# Substitutions in a nanobody against human NOM1

The target is human nucleolar MIF4G domain-containing protein 1 (NOM1).

Target sequence: KKHVKGLLNRLSEPNMASISGQLEELYMAHSRKDMNDTLTSALMGACVTASAMPSRLMMEHVLLVSILHHTVGIEVGAHFLEAVVRKFDAIYKYGSEGKECDNLFTVIAHLYNFHVVQSLLIFDILKKLIGTFTEKDIELILLMLKNVGFSLRKDDALSLKELITEAQTKASGAGSEFQDQTRIRFMLETMLALKNND

Starting nanobody, numbered sequentially rather than by an antibody scheme: EVQLVESGGGLVKPGGSLRLSCAASGFTFSRYTMAWFRQAPGKEREFVSAITYSGSTTYADSVKGRFTISRDNAKNSLYLQMNSLRAEDTAVYYCARGIPYLRSAFDYWGQGTLVTVSS

Modelled complex:
Amino acid sequence: KKHVKGLLNRLSEPNMASISGQLEELYMAHSRKDMNDTLTSALMGACVTASAMPSRLMMEHVLLVSILHHTVGIEVGAHFLEAVVRKFDAIYKYGSEGKECDNLFTVIAHLYNFHVVQSLLIFDILKKLIGTFTEKDIELILLMLKNVGFSLRKDDALSLKELITEAQTKASGAGSEFQDQTRIRFMLETMLALKNND
Amino acid sequence: EVQLVESGGGLVKPGGSLRLSCAASGFTFSRYTMAWFRQAPGKEREFVSAITYSGSTTYADSVKGRFTISRDNAKNSLYLQMNSLRAEDTAVYYCARGIPYLRSAFDYWGQGTLVTVSS
């Protein structure tokens, strides 16, 4: 446990191959379940906190998941994704403090960009946010589209068109309960630019 | 419980056509990526084609333009239309279900259906 946490604390782009290699050796020396539990717990503790995390550092931690997913086995990515989804459900039901939600969304975006997860996960999340359509939801939609919007269009242009239609319908029903309609307008403009490959 | 049952294999001459089917049960078919793989005698199983929950398709380079994957969510069925068949297409063809949300990972496989392309 402490060894895995120590490796993650030292992780960087120059030492990625060394750190991943040492983790692969630990996977051979211990049960896969124990290693998956330990690695996932350490990664969630490092990446999904209330504090801001440097963008590059978070990307490196998620890239490590992608590397181990391919070198050790798909159960690495599957176990980590299960923890991510449970955390999302908890935040959605009970709320979160500080940067926890933004960090979680960034982790999810990196999992998608590093080819660990399918676009279906991204669309399911975005549809949920469109359904609740709060000011925070608008900002989270924009955060996600910033990180993955072009890739989403390349992967599944039809689902993107459907998402845009749902967002447009929801926005036209949104009345005076929003203090700043500018962010809704910007969200729709961003989505339409992605659809049109702008 | 999850079941995938392939059918439609058989003997066909080079240049001929064949349509494979995969009947799925035990899960919400429309929410899963589905794929075809094949395994020739003495060779490793290889990717043929996949179709996502939303209908987006991918193909191995060796079959592009000749094979068409499709799905019918109302019938819980996956299909592979194979045209312009060649001897190198001879293999056991497997239906596979994608792991939820994970890319290029599959958790359930059918028993396979044999396709033989020969004179």

All structures and binding effects here are computed, so experiments might show something different.

## Step 1: S104H

Binder S104, in CDR3, has no lasting contact with the target. What does histidine do here?

The modelled interaction is essentially unchanged, and the starting design remains the parent sequence. The histidine only grazes target H70, I74 and H115, probably too lightly to matter.

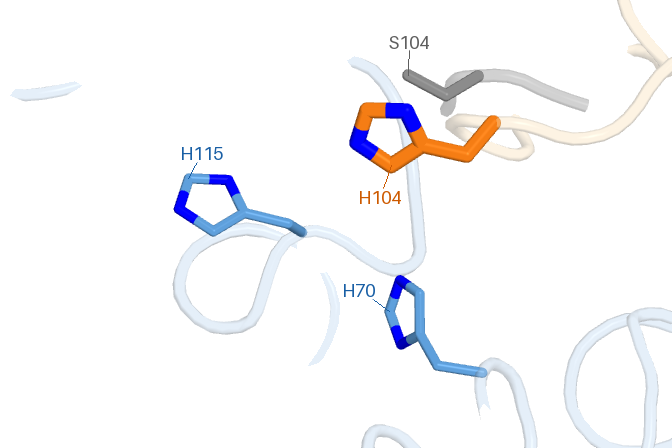
S104H beside target H70 and H115, with the old side chain gray, the new one orange and target residues blue. Here and below, any dashes link polar atoms that lie close in one sampled model; only those that persist from model to model count as bonds in the text.

## Step 2: R31L/A105L

Binder R31, in CDR1, forms a salt bridge with target D124, while A105, in CDR3, rests against target I74. What happens when both become leucine?

The modelled interaction gets much weaker, and the pair is dropped. The nanobody can no longer be placed reliably, so its new contacts are unknown. Losing the salt bridge, crowding position 105, or both could be responsible.

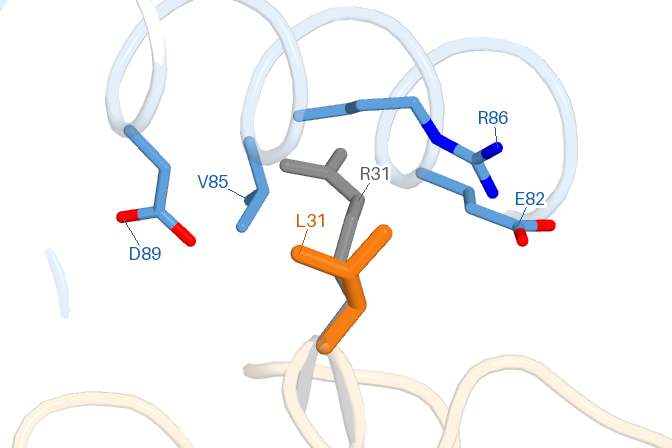
R31L, with the old binder laid onto the new pose and target E82, V85, R86 and D89 drawn.

## Step 3: K64E/P100Q/S104H

Framework K64 and CDR3 S104 make no stable target contact, and CDR3 P100 brushes target L81. How does replacing all three fare?

The calculation slightly favors the combination, which becomes the parent sequence. Binder E64 stays out of contact, Q100 still brushes target L81, and H104 skims target I74 and H115. Elsewhere, binder T33 gains a hydrogen bond to target Q118. That bond may explain the gain, but no single substitution can be credited.

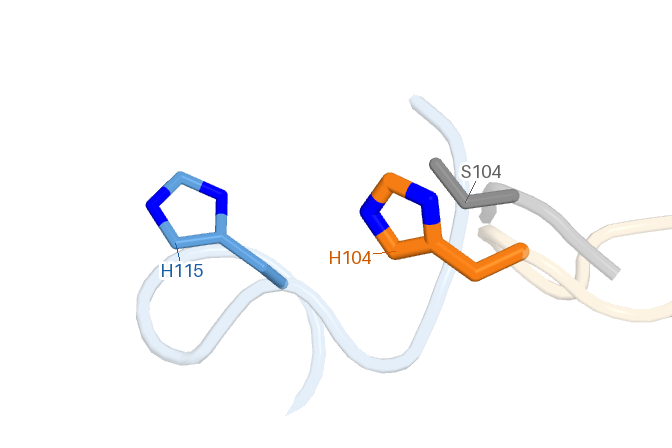
S104H with target H115.

## Step 4: Q100V/H104D/Y108I

In CDR3, Q100 lightly touches target L81, H104 skims target I74 and H115, and Y108 has no regular partner. What follows from these three substitutions?

The calculation sees little difference, so the parent sequence stays. Binder V100 grazes target L120, I108 remains unengaged, and D104 and R103 gain hydrogen bonds to target H70 and H115, respectively. Losses may offset these gains: binder Y53 and R103 give up hydrogen bonds to target D156 and the V117 backbone, and binder L102 leaves target L81.

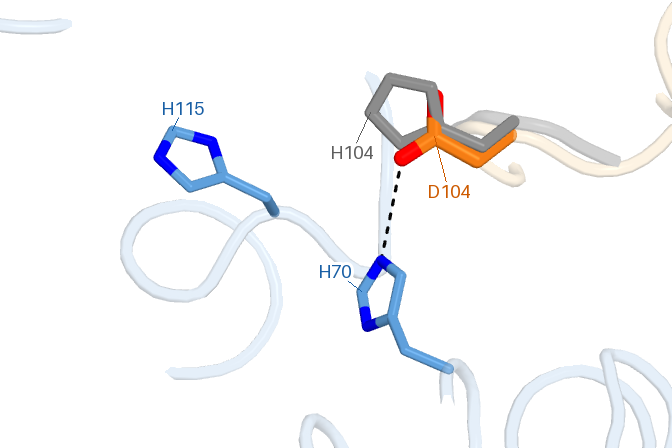
H104D with target H70 and H115.

## Step 5: Q100L/H104E

Binder Q100 again starts at the edge of target L81, and H104 beside target I74 and H115. How do leucine and glutamate compare?

The modelled interaction gets stronger, and both substitutions enter the parent sequence. Binder L100 lightly touches target L81 and L120, while E104 grazes target I74. Leucine plausibly suits these nonpolar neighbors, although such faint contacts do not fully explain the gain.

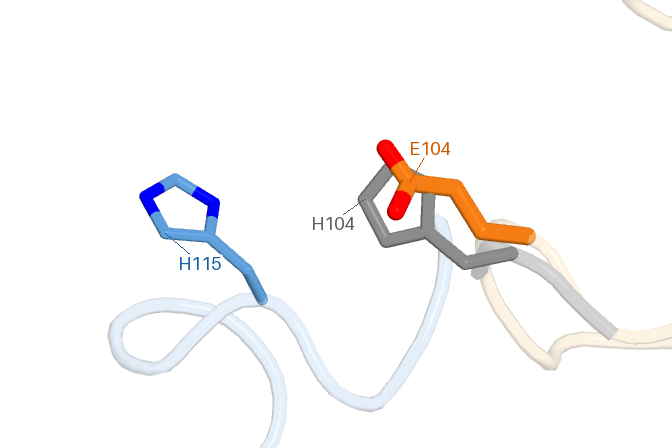
H104E with target H115.

## Step 6: T52W/E104D/Y108I

Binder T52, in CDR2, and Y108 lack persistent contacts, while E104 grazes target I74. Does this set, with its large ring at position 52, change anything?

It is computed to be roughly neutral and is not kept. Binder W52 just reaches target Q118, and neither D104 nor I108 engages the target. Binder S54 now lies against target D156 and R103 hydrogen-bonds to target H115, apparently with little net benefit.

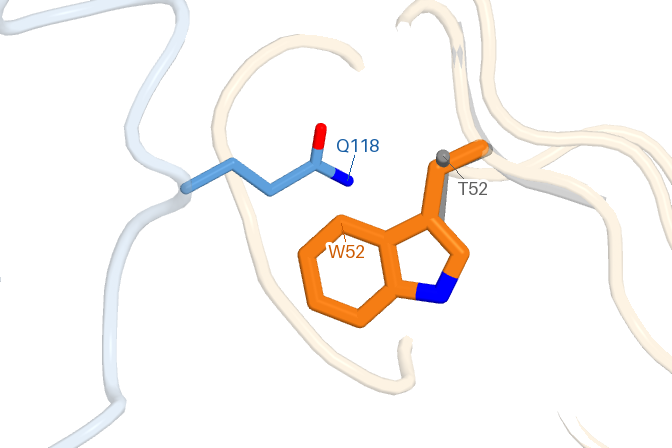
T52W with target Q118.

## Step 7: R31N/R103Q

Binder R31 lies against target L120 and pairs with D124. In CDR3, R103 runs along target H115 to Q118, with a backbone hydrogen bond to V116 and a salt bridge to D155. What if both arginines become neutral amides?

The pair is disfavored by the calculation and discarded. N31 and Q103 preserve the packing, and the backbone bond survives, but both salt bridges vanish. Binder Y53 also loses its hydrogen bond to target D156, and Y101 its packing against target D124. Lost charge pairing is a likely cause, though this step cannot separate the two sites.

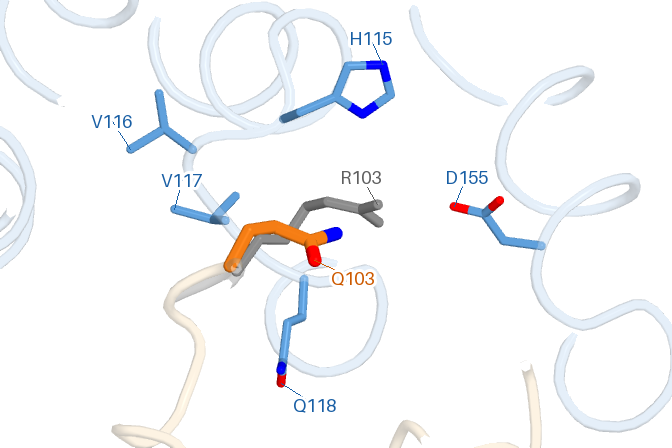
R103Q with target H115, V116, V117, Q118 and D155.

## Step 8: L102F/E104D/Y108I

CDR3 L102 nestles against target A78, L81 and V116, and its backbone hydrogen-bonds to Q118. Binder E104 grazes target I74, and Y108 is unengaged. How does this trio fare?

The modelled interaction gets slightly weaker, leaving the parent sequence in place. F102 keeps leucine's contacts and adds target H69 and G77, while binder D104 and I108 make none that last. However, binder R103 loses its packing against target V116, V117 and Q118. The larger ring may shift the loop, but its effect is not isolated.

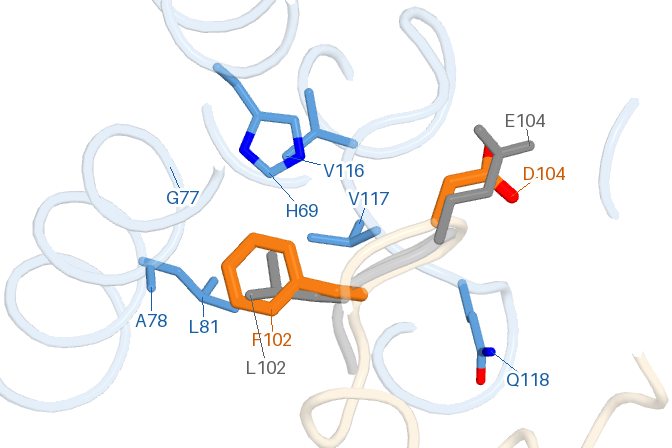
L102F/E104D with target H69, G77, A78, L81 and V116 to Q118.

## Step 9: R103M/E104D/Y108I

Binder R103 follows the target's H115 to Q118 loop and pairs with D155. What does methionine do there, alongside the same substitutions at peripheral E104 and unengaged Y108?

Predicted binding hardly moves, and the parent sequence is retained. M103 loses the salt bridge but keeps the packing and the backbone bond to target V116, adding a backbone hydrogen bond to H69. Binder D104 skims target H70 and I74, and I108 stays clear. This suggests that the salt bridge to target D155 is replaceable, and that R31N may have mattered in step 7.

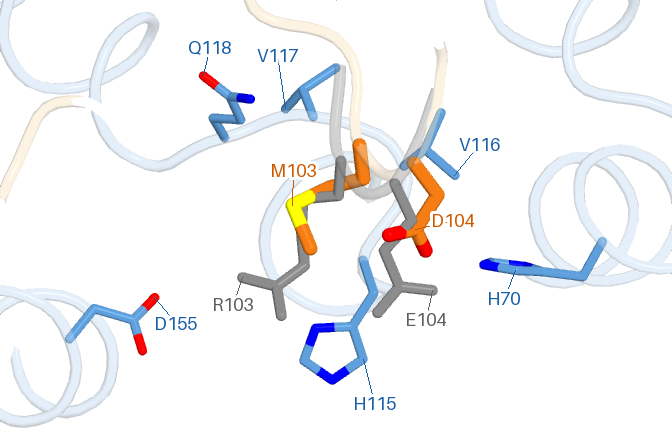
R103M/E104D with target H70, H115 to Q118 and D155.

## Step 10: Y101L/A105L

CDR3 Y101 lies against target L120, L121 and D124, hydrogen-bonds to D124, and pairs backbones with Q118. Binder A105 rests on target I74. What is the effect of leucine at both positions?

The change is computed to be strongly unfavorable and is dropped. No dependable bound arrangement emerges. Leucine lacks tyrosine's ring and hydroxyl, which could be costly, but A105L also appears in step 2 and might contribute to both results.

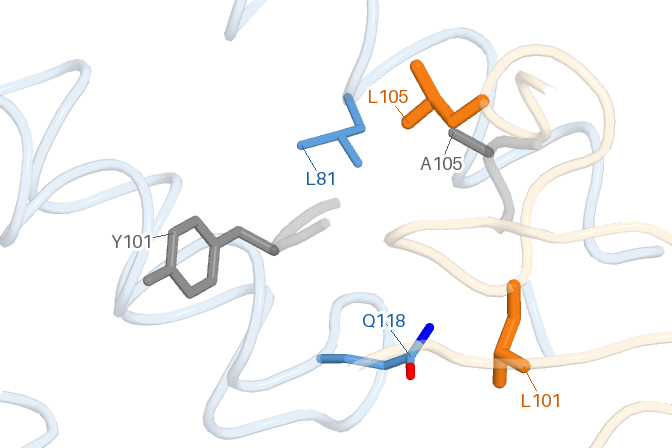
Y101L/A105L, with the old binder laid onto the new pose and target L81 and Q118 drawn.

## Step 11: T52Y/E104D/Y108I

Binder T52 and Y108 still have no regular partners, and E104 grazes target I74. What happens when position 52 takes tyrosine in this combination?

The calculation favors it, and all three substitutions join the parent sequence. Binder Y52 lightly touches target Q118, D104 and I108 make no lasting contact, and R103 loses packing against target V116 to Q118. These contacts do not explain the gain. Still, step 6 differs only at position 52, so tyrosine is preferred to tryptophan here, perhaps because its smaller ring fits more easily.

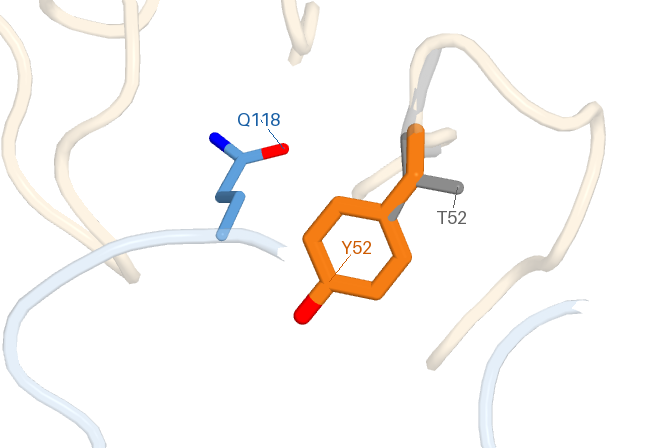
T52Y with target Q118.

## Step 12: L102M

Binder L102 sits against target A78, L81 and V116, with a backbone hydrogen bond to Q118. How does flexible methionine compare?

The modelled interaction stays about level, and leucine is kept. M102 retains the backbone bond and contact with target A78, trading L81 and V116 for G77. This nonpolar patch seems to accept either side chain.

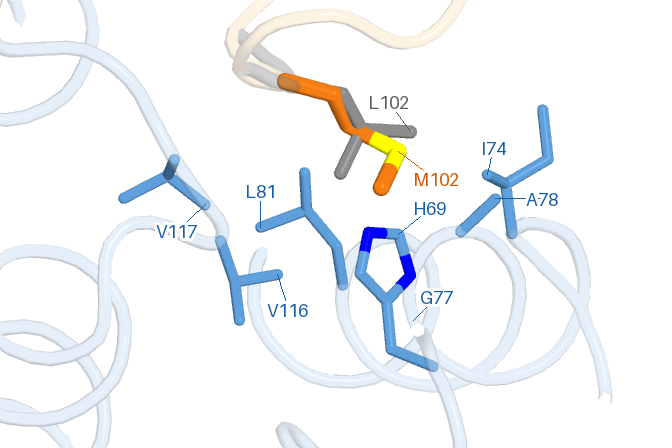
L102M with target H69, I74, G77, A78, L81, V116 and V117.

## Step 13: Y52T/L100I/I108V

Binder Y52 brushes target Q118, L100 brushes target L81 and L120, and I108 is out of contact. What comes of restoring threonine while making two conservative swaps?

The set is slightly disfavored by the calculation and is not adopted. Binder T52 loses touch with the target, I100 keeps leucine's light contacts, and V108 stays unengaged. Binder R103 regains its packing along target V116 to Q118, so that packing is a poor guide to the outcome. A cost from removing tyrosine would fit step 11, though the other swaps may contribute.

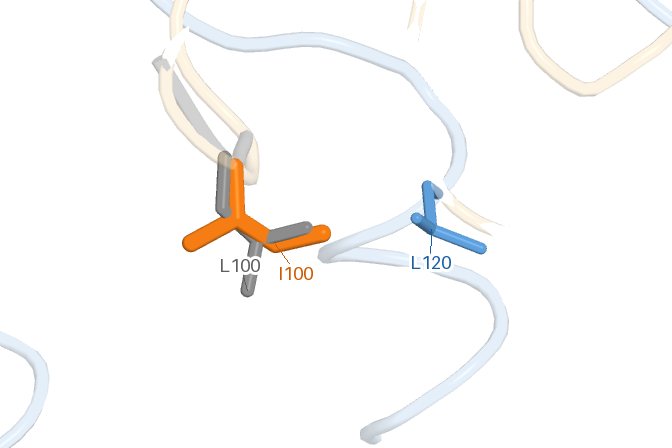
L100I with target L120.

## Step 14: T33S

Binder T33, in CDR1, hydrogen-bonds to target Q118. Does removing its methyl group matter?

The computed effect is negligible, and threonine stays. Serine keeps the bond, suggesting that the methyl is dispensable. Binder R31, Y53 and S54 gain packing against target L120, Q118 and D156, respectively, without evident benefit.

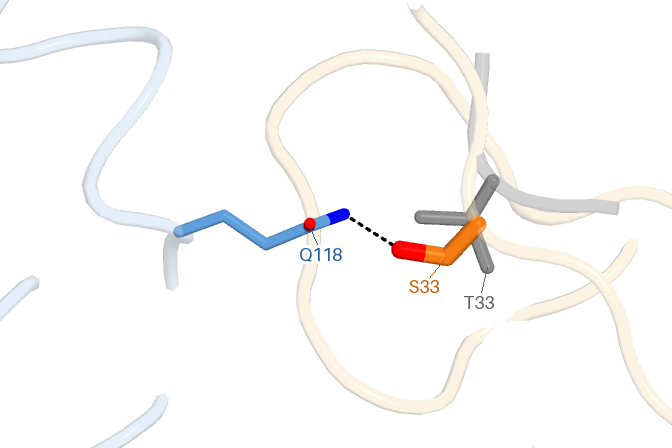
T33S with target Q118.

## What NOM1 wants from a binder

The best design comes from step 11 and carries T52Y/K64E/P100L/S104D/Y108I. Its modelled interaction is far stronger than the starting design's, and its interface is predicted with moderate confidence.

Final sequence: EVQLVESGGGLVKPGGSLRLSCAASGFTFSRYTMAWFRQAPGKEREFVSAIYYSGSTTYADSVEGRFTISRDNAKNSLYLQMNSLRAEDTAVYYCARGILYLRDAFDIWGQGTLVTVSS

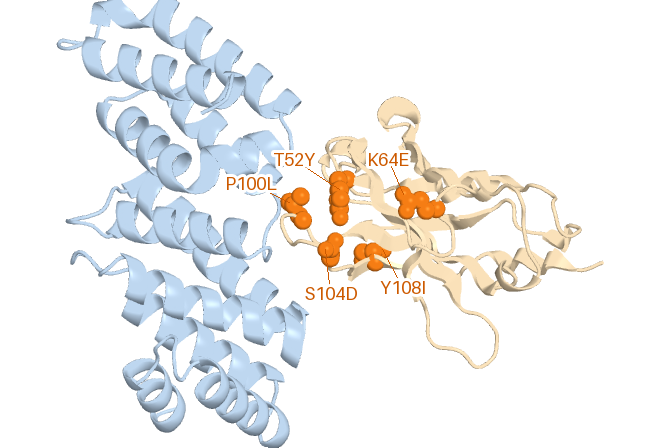
The final complex, with the target pale blue, the binder pale orange and side chains that differ from the start as orange spheres.

The predictions favor a CDR3 whose residues 101 to 103 make backbone hydrogen bonds to target V116 and Q118. Binder Y101 supplies a ring for target L120 and L121 and a hydrogen bond to D124. Position 102 suits leucine or methionine against target A78, and position 103 accepts a long side chain, either arginine or methionine.

Around this core, the favored binder keeps R31 paired with target D124, a small hydroxyl residue at 33 for target Q118, and Y53 against target S119, L120 and D156. Tyrosine at binder position 52 and leucine at 100 accompany predicted gains despite light contact, while 104 tolerates varied polar residues.

The calculations argue most against A105L combined with leucine at 31 or 101, then against neutralizing both R31 and R103, and mildly against the set containing L102F. Extra contacts alone do not reliably strengthen predicted binding.